Client: How does a nanobody grip a site where greasy side chains sit among charged ones? The target is an HTH merR-type domain-containing protein: MAMNAVLAPEGIDSQITATEAATLCGVALCTITKWAREGKLSPSGADERGRKLYRLIDVAKAEYSTRKKARR

The starting nanobody, numbered sequentially rather than by an antibody scheme, is: QVQLQESGGGLVQAGGSLRLSCAASGRTDGIRLMGWFRKAPGKEREFVAAIMRSSGGTYYADSVKGRFAFSRDNAKNTVYLQMNSLKPEDTAVYYCVALVPVDDSGSSTDLTEYWGQGTQVTVSS

Predicted structure:
Amino acid sequence: MAMNAVLAPEGIDSQITATEAATLCGVALCTITKWAREGKLSPSGADERGRKLYRLIDVAKAEYSTRKKARR
Amino acid sequence: QVQLQESGGGLVQAGGSLRLSCAASGRTDGIRLMGWFRKAPGKEREFVAAIMRSSGGTYYADSVKGRFAFSRDNAKNTVYLQMNSLKPEDTAVYYCVALVPVDDSGSSTDLTEYWGQGTQVTVSS
Repeated sequence: MAMNAVLAPEGIDSQITATEAATLCGVALCTITKWAREGKLSPSGADERGRKLYRLIDVAKAEYSTRKKARR
Repeated sequence: QVQLQESGGGLVQAGGSLRLSCAASGRTDGIRLMGWFRKAPGKEREFVAAIMRSSGGTYYADSVKGRFAFSRDNAKNTVYLQMNSLKPEDTAVYYCVALVPVDDSGSSTDLTEYWGQGTQVTVSS
């Protein structure tokens, strides 16, 4: 049960899979994995099948931090 | 800063349709993501849908997939949520939200959340 997905009183706290994050951000799945390896993104939980879940706001922050690096 | 104004709520019969609008004003160029949440009496706030500005990619809660769809009018900085096949359990106040960088200088990766005032959607059986 993904309790964290329904407990988001302050904001965008929904949990999504890496594949869903890739689709939302318009990037390859390996880019999401790279963000996790670099510490820009950490799992916030797992679904009933053990797939890692990421908070939507954390995915958006990671995408934004990549934009900052690209401007250098 | 960003101001968000929702509209389009109302009373509709089950099976009907509504289109919600969220117009953004202010410093809208920095918006990274826009989305919709809903709050029904006695329930916690629930995610409905989001769109990433940079990619146009979308994500929908399972409870609304296939019934709700984003669209946008880039010229007006407005996103829409088309809600079809409405059910009584869709009754809630719907809030628009935007994620915007804390600053544009690049010294922080944090995002600020801006929320609208909400618009009531009531689906009668």

Consultant: It has to cover hydrophobic residues, such as the target's I12, L24, L56 and I57, while accommodating its charged K61, E63, R67 and K68. Every structure and outcome here is a computed prediction about the interface, not a measurement.

Client: What does L99V+G106Y+E113T do to the binder?

Consultant: It scores level with the start, which stays the best design so far. In CDR3, the shorter V99 loses the target's I12 and only grazes I57, while T113 moves onto I12. Y106 trades a backbone hydrogen bond to target K68 for packing.

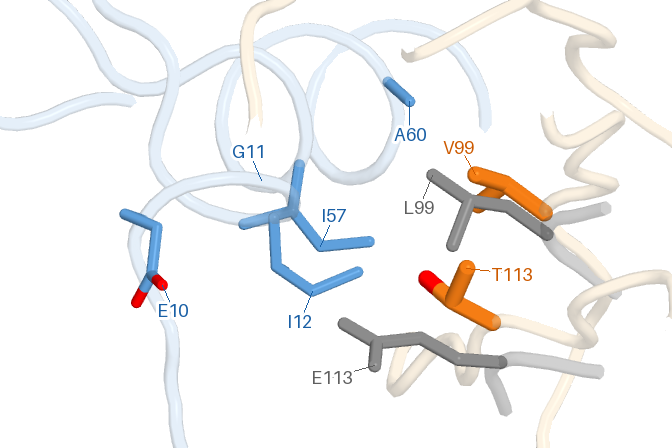
E113T and L99V near target G11, I12 and I57, with old side chains gray, new ones orange and target residues blue. Throughout, dashed lines are the polar contacts of just the one model drawn; only those that persist from model to model count as bonds in the text.

Client: And S54K+Y59F+E113L?

Consultant: Again it scores about the same. In CDR2, K54 gives up a hydrogen bond to target E63 and sits by the like-charged R67, while F59 keeps tyrosine's packing on target I16 and E20. L113 gains a backbone hydrogen bond to target V6 and packs on P9 and I12, perhaps offsetting the loss.

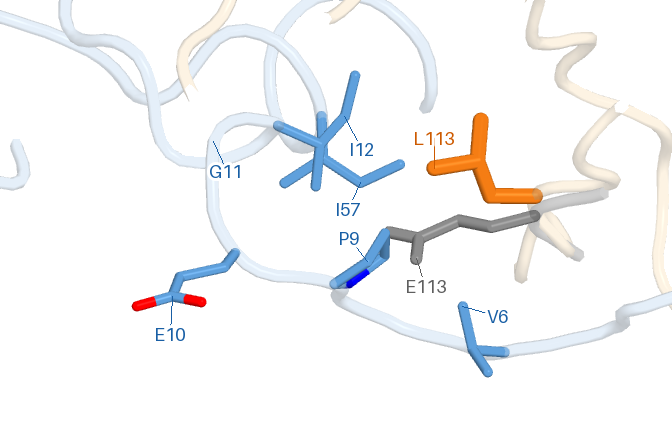
E113L with target V6, P9 and I12.

Client: How does L33D+G57Q+S108D fare?

Consultant: Far below the start, with no reliable pose to inspect. L33, in CDR1, originally rests on target L56, where a carboxylate would be a poor partner, but the other mutations could also be responsible.

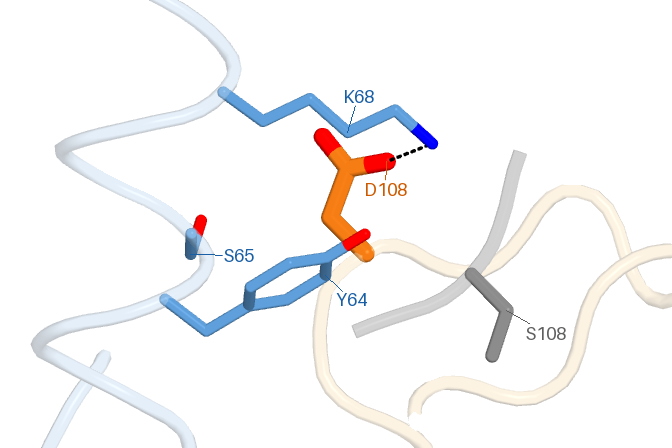
S108D with target Y64, S65 and K68.

Client: What about R32W+S55N+S107D?

Consultant: That scores below the start. W32 replaces a salt bridge to target E63 with a hydrogen bond and packs against E63, Y64 and R67. N55 hydrogen-bonds to the backbone of target L24 and now C25, while D107 has no lasting contact. These contacts don't clearly explain the drop.

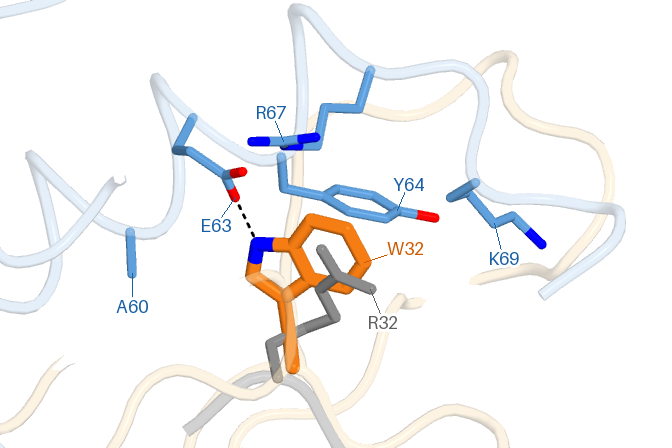
R32W with target E63, Y64 and R67.

Client: Suppose the tryptophan comes in R32W+T58V+L111V?

Consultant: This also scores below, and its placement is uncertain. T58 only brushes target L24, but CDR3's L111 covers target A60, K61 and Y64, which a shorter valine may struggle to reach.

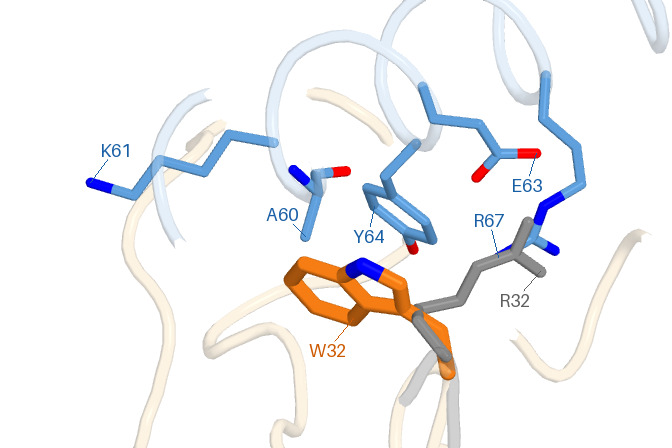
R32W with target A60, E63, Y64 and R67.

Client: What happens with S55Q+S107P+L111P?

Consultant: It falls below the start, without a dependable pose. Prolines could constrain CDR3, and glutamine may not reproduce S55's hydrogen bond to the target's L24 backbone.

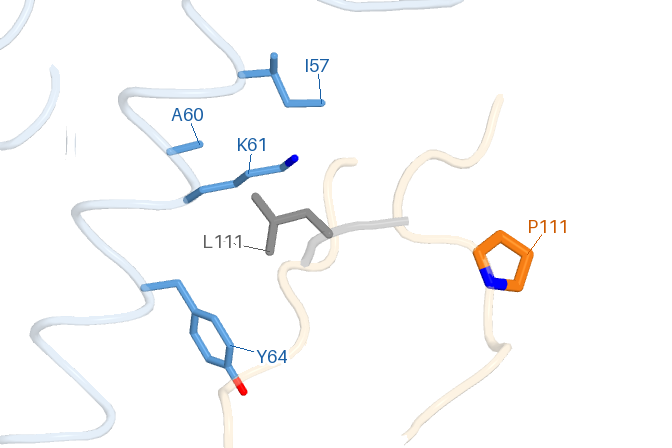
L111P, with the variant laid onto the earlier design's pose, near target A60, K61 and Y64.

Client: And M52Y+T109E?

Consultant: The pair scores far below the start, and no convincing complex emerges. CDR2's flexible M52 fits against target L24 and A60, where a rigid ring may be too bulky. T109E also puts a charge where threonine packs on target S65.

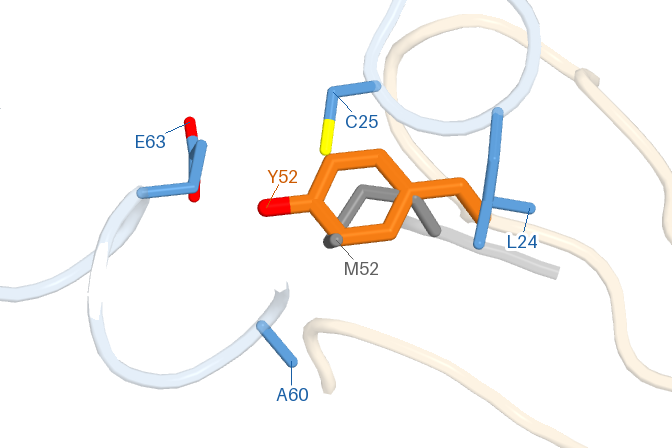
M52Y with target L24, C25, A60 and E63.

Client: What does reversing a charge do, in R32D+S108N?

Consultant: The score is essentially unchanged. D32 forms a salt bridge with target R67 and sits near the like-charged E63, mirroring arginine's situation. N108 and G106 lose backbone hydrogen bonds to target K68, but binder D104 gains one, and M52 reaches target C25. The mixed charges here seem to accept either sign.

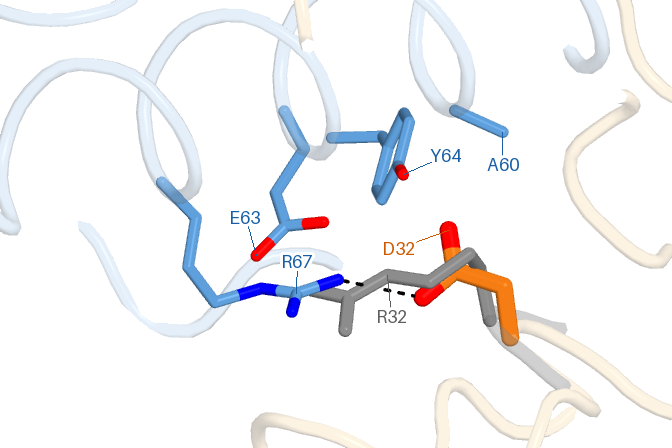
R32D with target E63, Y64 and R67.

Client: How about M52Y+S55G?

Consultant: It lands far below the start, with no trustworthy pose. Glycine removes the serine side chain beside target L24 and C25. M52Y has now dropped sharply with different partners, which casts suspicion on it without isolating it.

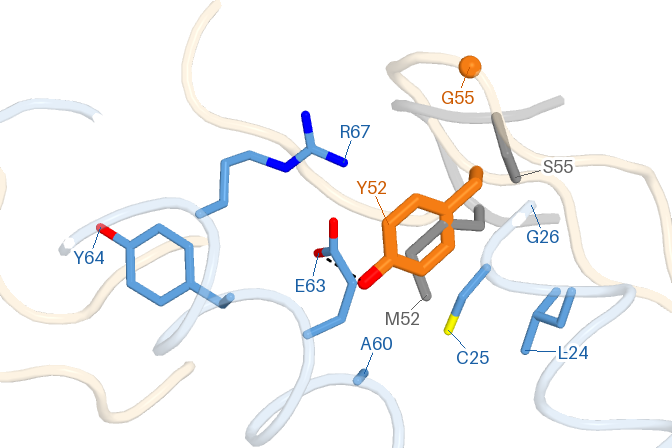
M52Y and S55G with target L24, C25 and A60.

Client: What of the more conservative L33I+G57S+L111I?

Consultant: It scores below the start, and the binding position is unresolved. Isoleucine keeps leucine's greasiness but branches nearer the backbone, so shape may matter against target L56 or A60. Serine also adds bulk near target T23 and L24.

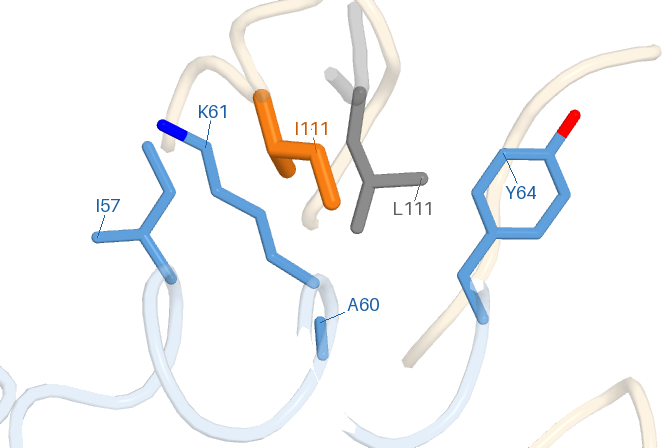
L111I with target I57, A60, K61 and Y64.

Client: And L33V+D103W+D110W?

Consultant: Far below the start, again without a credible pose. Tryptophan cannot keep D110's salt bridge to target K61, CDR3 loses negative charge near a basic helix, and valine shortens the side chain facing target L56. Any of these could contribute.

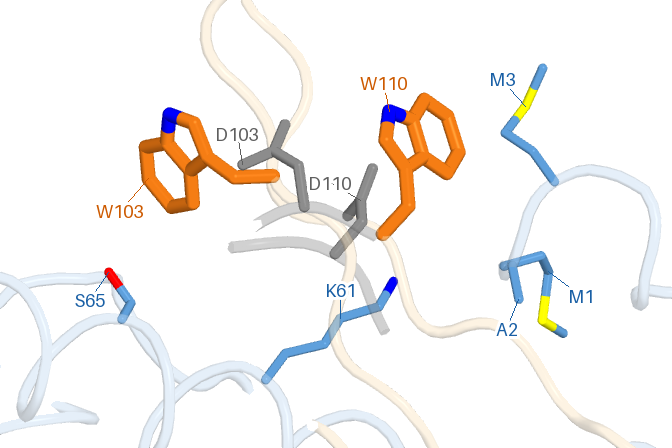
D110W and D103W with target M1, K61 and S65.

Client: What does G30S+V97F give?

Consultant: It scores far above the start and becomes the best design so far, so both mutations carry forward. Position 30, in CDR1, has no persistent contact before or after. F97, at the base of CDR3, packs on target I12 as valine does, and binder W115 joins it, though L111 leaves target Y64. Fuller burial of I12 is a plausible explanation, but neither mutation is tested alone.

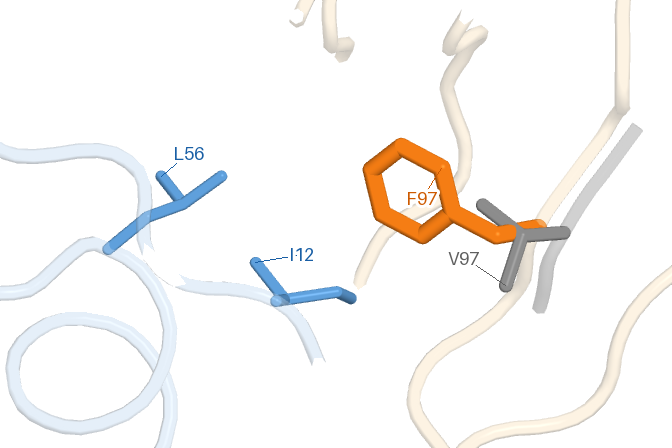
V97F with target I12 and L56.

Client: From there, what about S55F+G57L+L111M?

Consultant: That scores far below the best design so far. L57 packs on target T23, and M111 adds target I57 and Y64. However, F55 shifts to target G26, losing the hydrogen bond to L24's backbone and the packing on C25. Extra hydrophobic contact apparently doesn't compensate for disturbing CDR2.

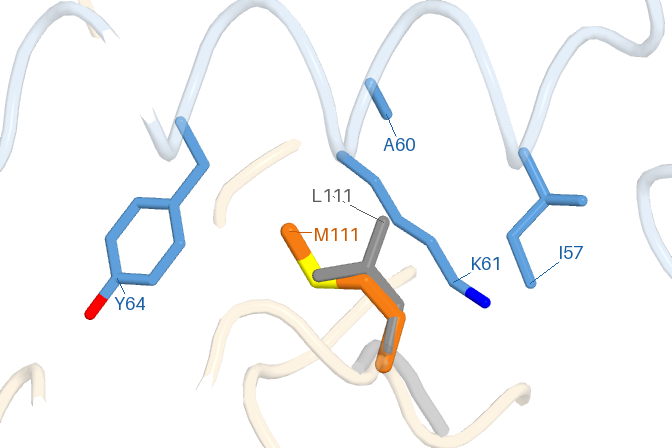
L111M with target I57, A60, K61 and Y64.

Client: And S54R+Y59N+L111D?

Consultant: It comes in below the best design so far. R54 exchanges the hydrogen bond to target E63 for a place beside the like-charged R67, and N59 only skims target I16 and E20. D111 loses its hold on the target, and the binder's G106, T109 and D110 lose their links to target K68, S65 and K61. Leucine may help seat that loop.

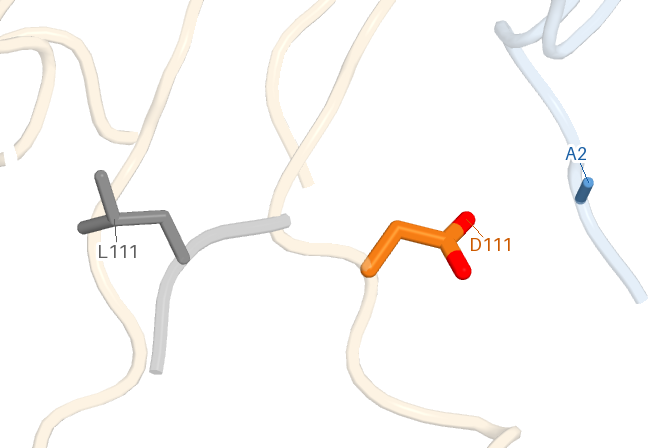
L111D, with the old binder laid onto the new pose, and target A2.

Client: How does T58V+P101D+D103V do?

Consultant: Its score is far below the best design so far. V58, like threonine, hardly meets the target. D101 adds a hydrogen bond to target Y64, but V103 loses a faint contact there, and both the G106 hydrogen bond to target K68 and the D110 salt bridge to K61 disappear. Proline may help shape CDR3.

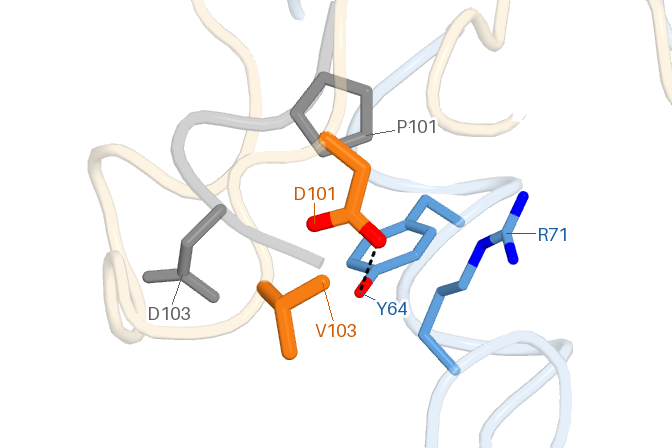
P101D and D103V with target Y64 and R71.

Client: What about A50F+T109V?

Consultant: This too scores far below. V109 keeps the packing on target S65, and L111 regains target Y64. F50, in CDR2, reaches target S14 and L56, but framework F47 loses L56 and S55 loses target C25. The new ring may crowd out existing contacts.

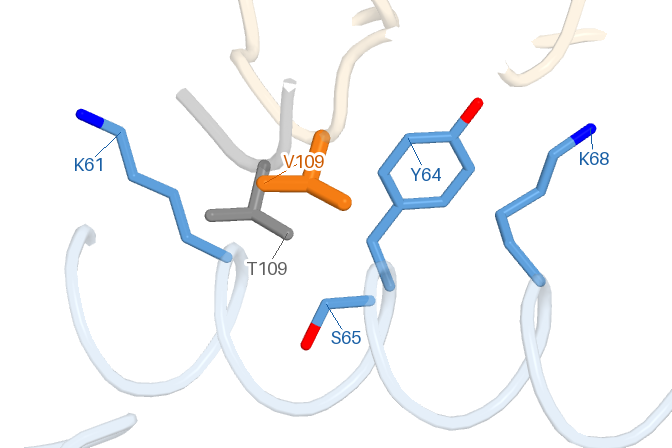
T109V with target K61, Y64, S65 and K68.

Client: And R32N+L99W+S107D?

Consultant: It scores above the best design so far and takes its place. The pose shifts, and W99 leaves target I12 to span L56, I57 and A60. N32 gives up the salt bridge to target E63, and D107 makes no stable contact. Framework R45 hydrogen-bonds to the backbone of target E10, F47 gains I12, and M52 gains C25, while L111, E113 and W115 lose target A60, G11 and I12, respectively. Tryptophan's broad face plausibly suits this hydrophobic patch, though its effect is not isolated.

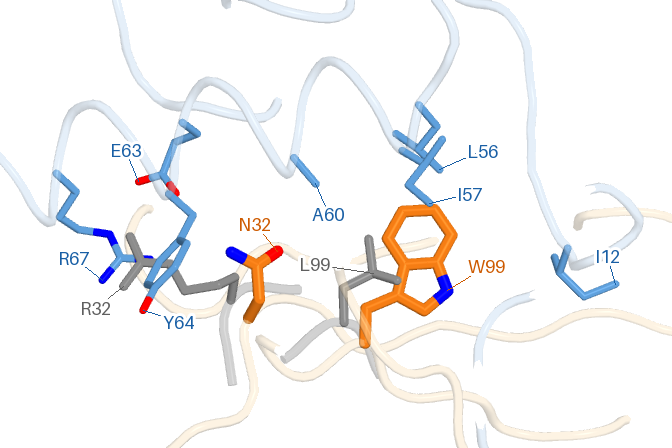
L99W and R32N with target L56, I57, A60 and E63.

Client: Which design is best overall?

Consultant: The one carrying G30S+R32N+V97F+L99W+S107D, which scores far above the start and has a confidently predicted interface: QVQLQESGGGLVQAGGSLRLSCAASGRTDSINLMGWFRKAPGKEREFVAAIMRSSGGTYYADSVKGRFAFSRDNAKNTVYLQMNSLKPEDTAVYYCFAWVPVDDSGDSTDLTEYWGQGTQVTVSS

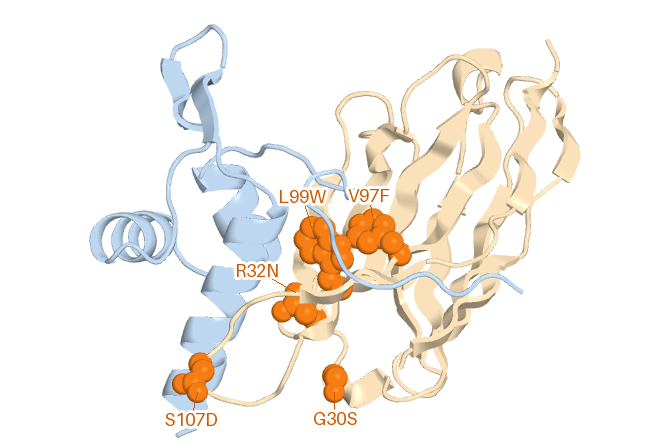
The whole final complex, target pale blue and binder pale orange, with side chains that differ from the start as orange spheres.

Client: So what does this target want from a binder?

Consultant: The predictions favor aromatic cover for its hydrophobic residues: binder F37, F47 and F97 around target I12, and W99 across target L56, I57 and A60. In CDR2, they favor flexible M52 against target L24 and small, polar S55 bonding to its backbone. In CDR3, they favor P101 on target Y64, with acidic D110 and hydrophobic L111 at target K61. Binder position 32 needs no salt bridge, and 113 tolerates varied side chains.

The mutations come in groups, so the cautions are tentative. The predictions disfavor added bulk at binder positions 50, 52, 55 and 57, and replacing L33 or L111, even with similar residues. They also weigh against new contacts that come at the cost of the binder's links to target L24, C25 and K61.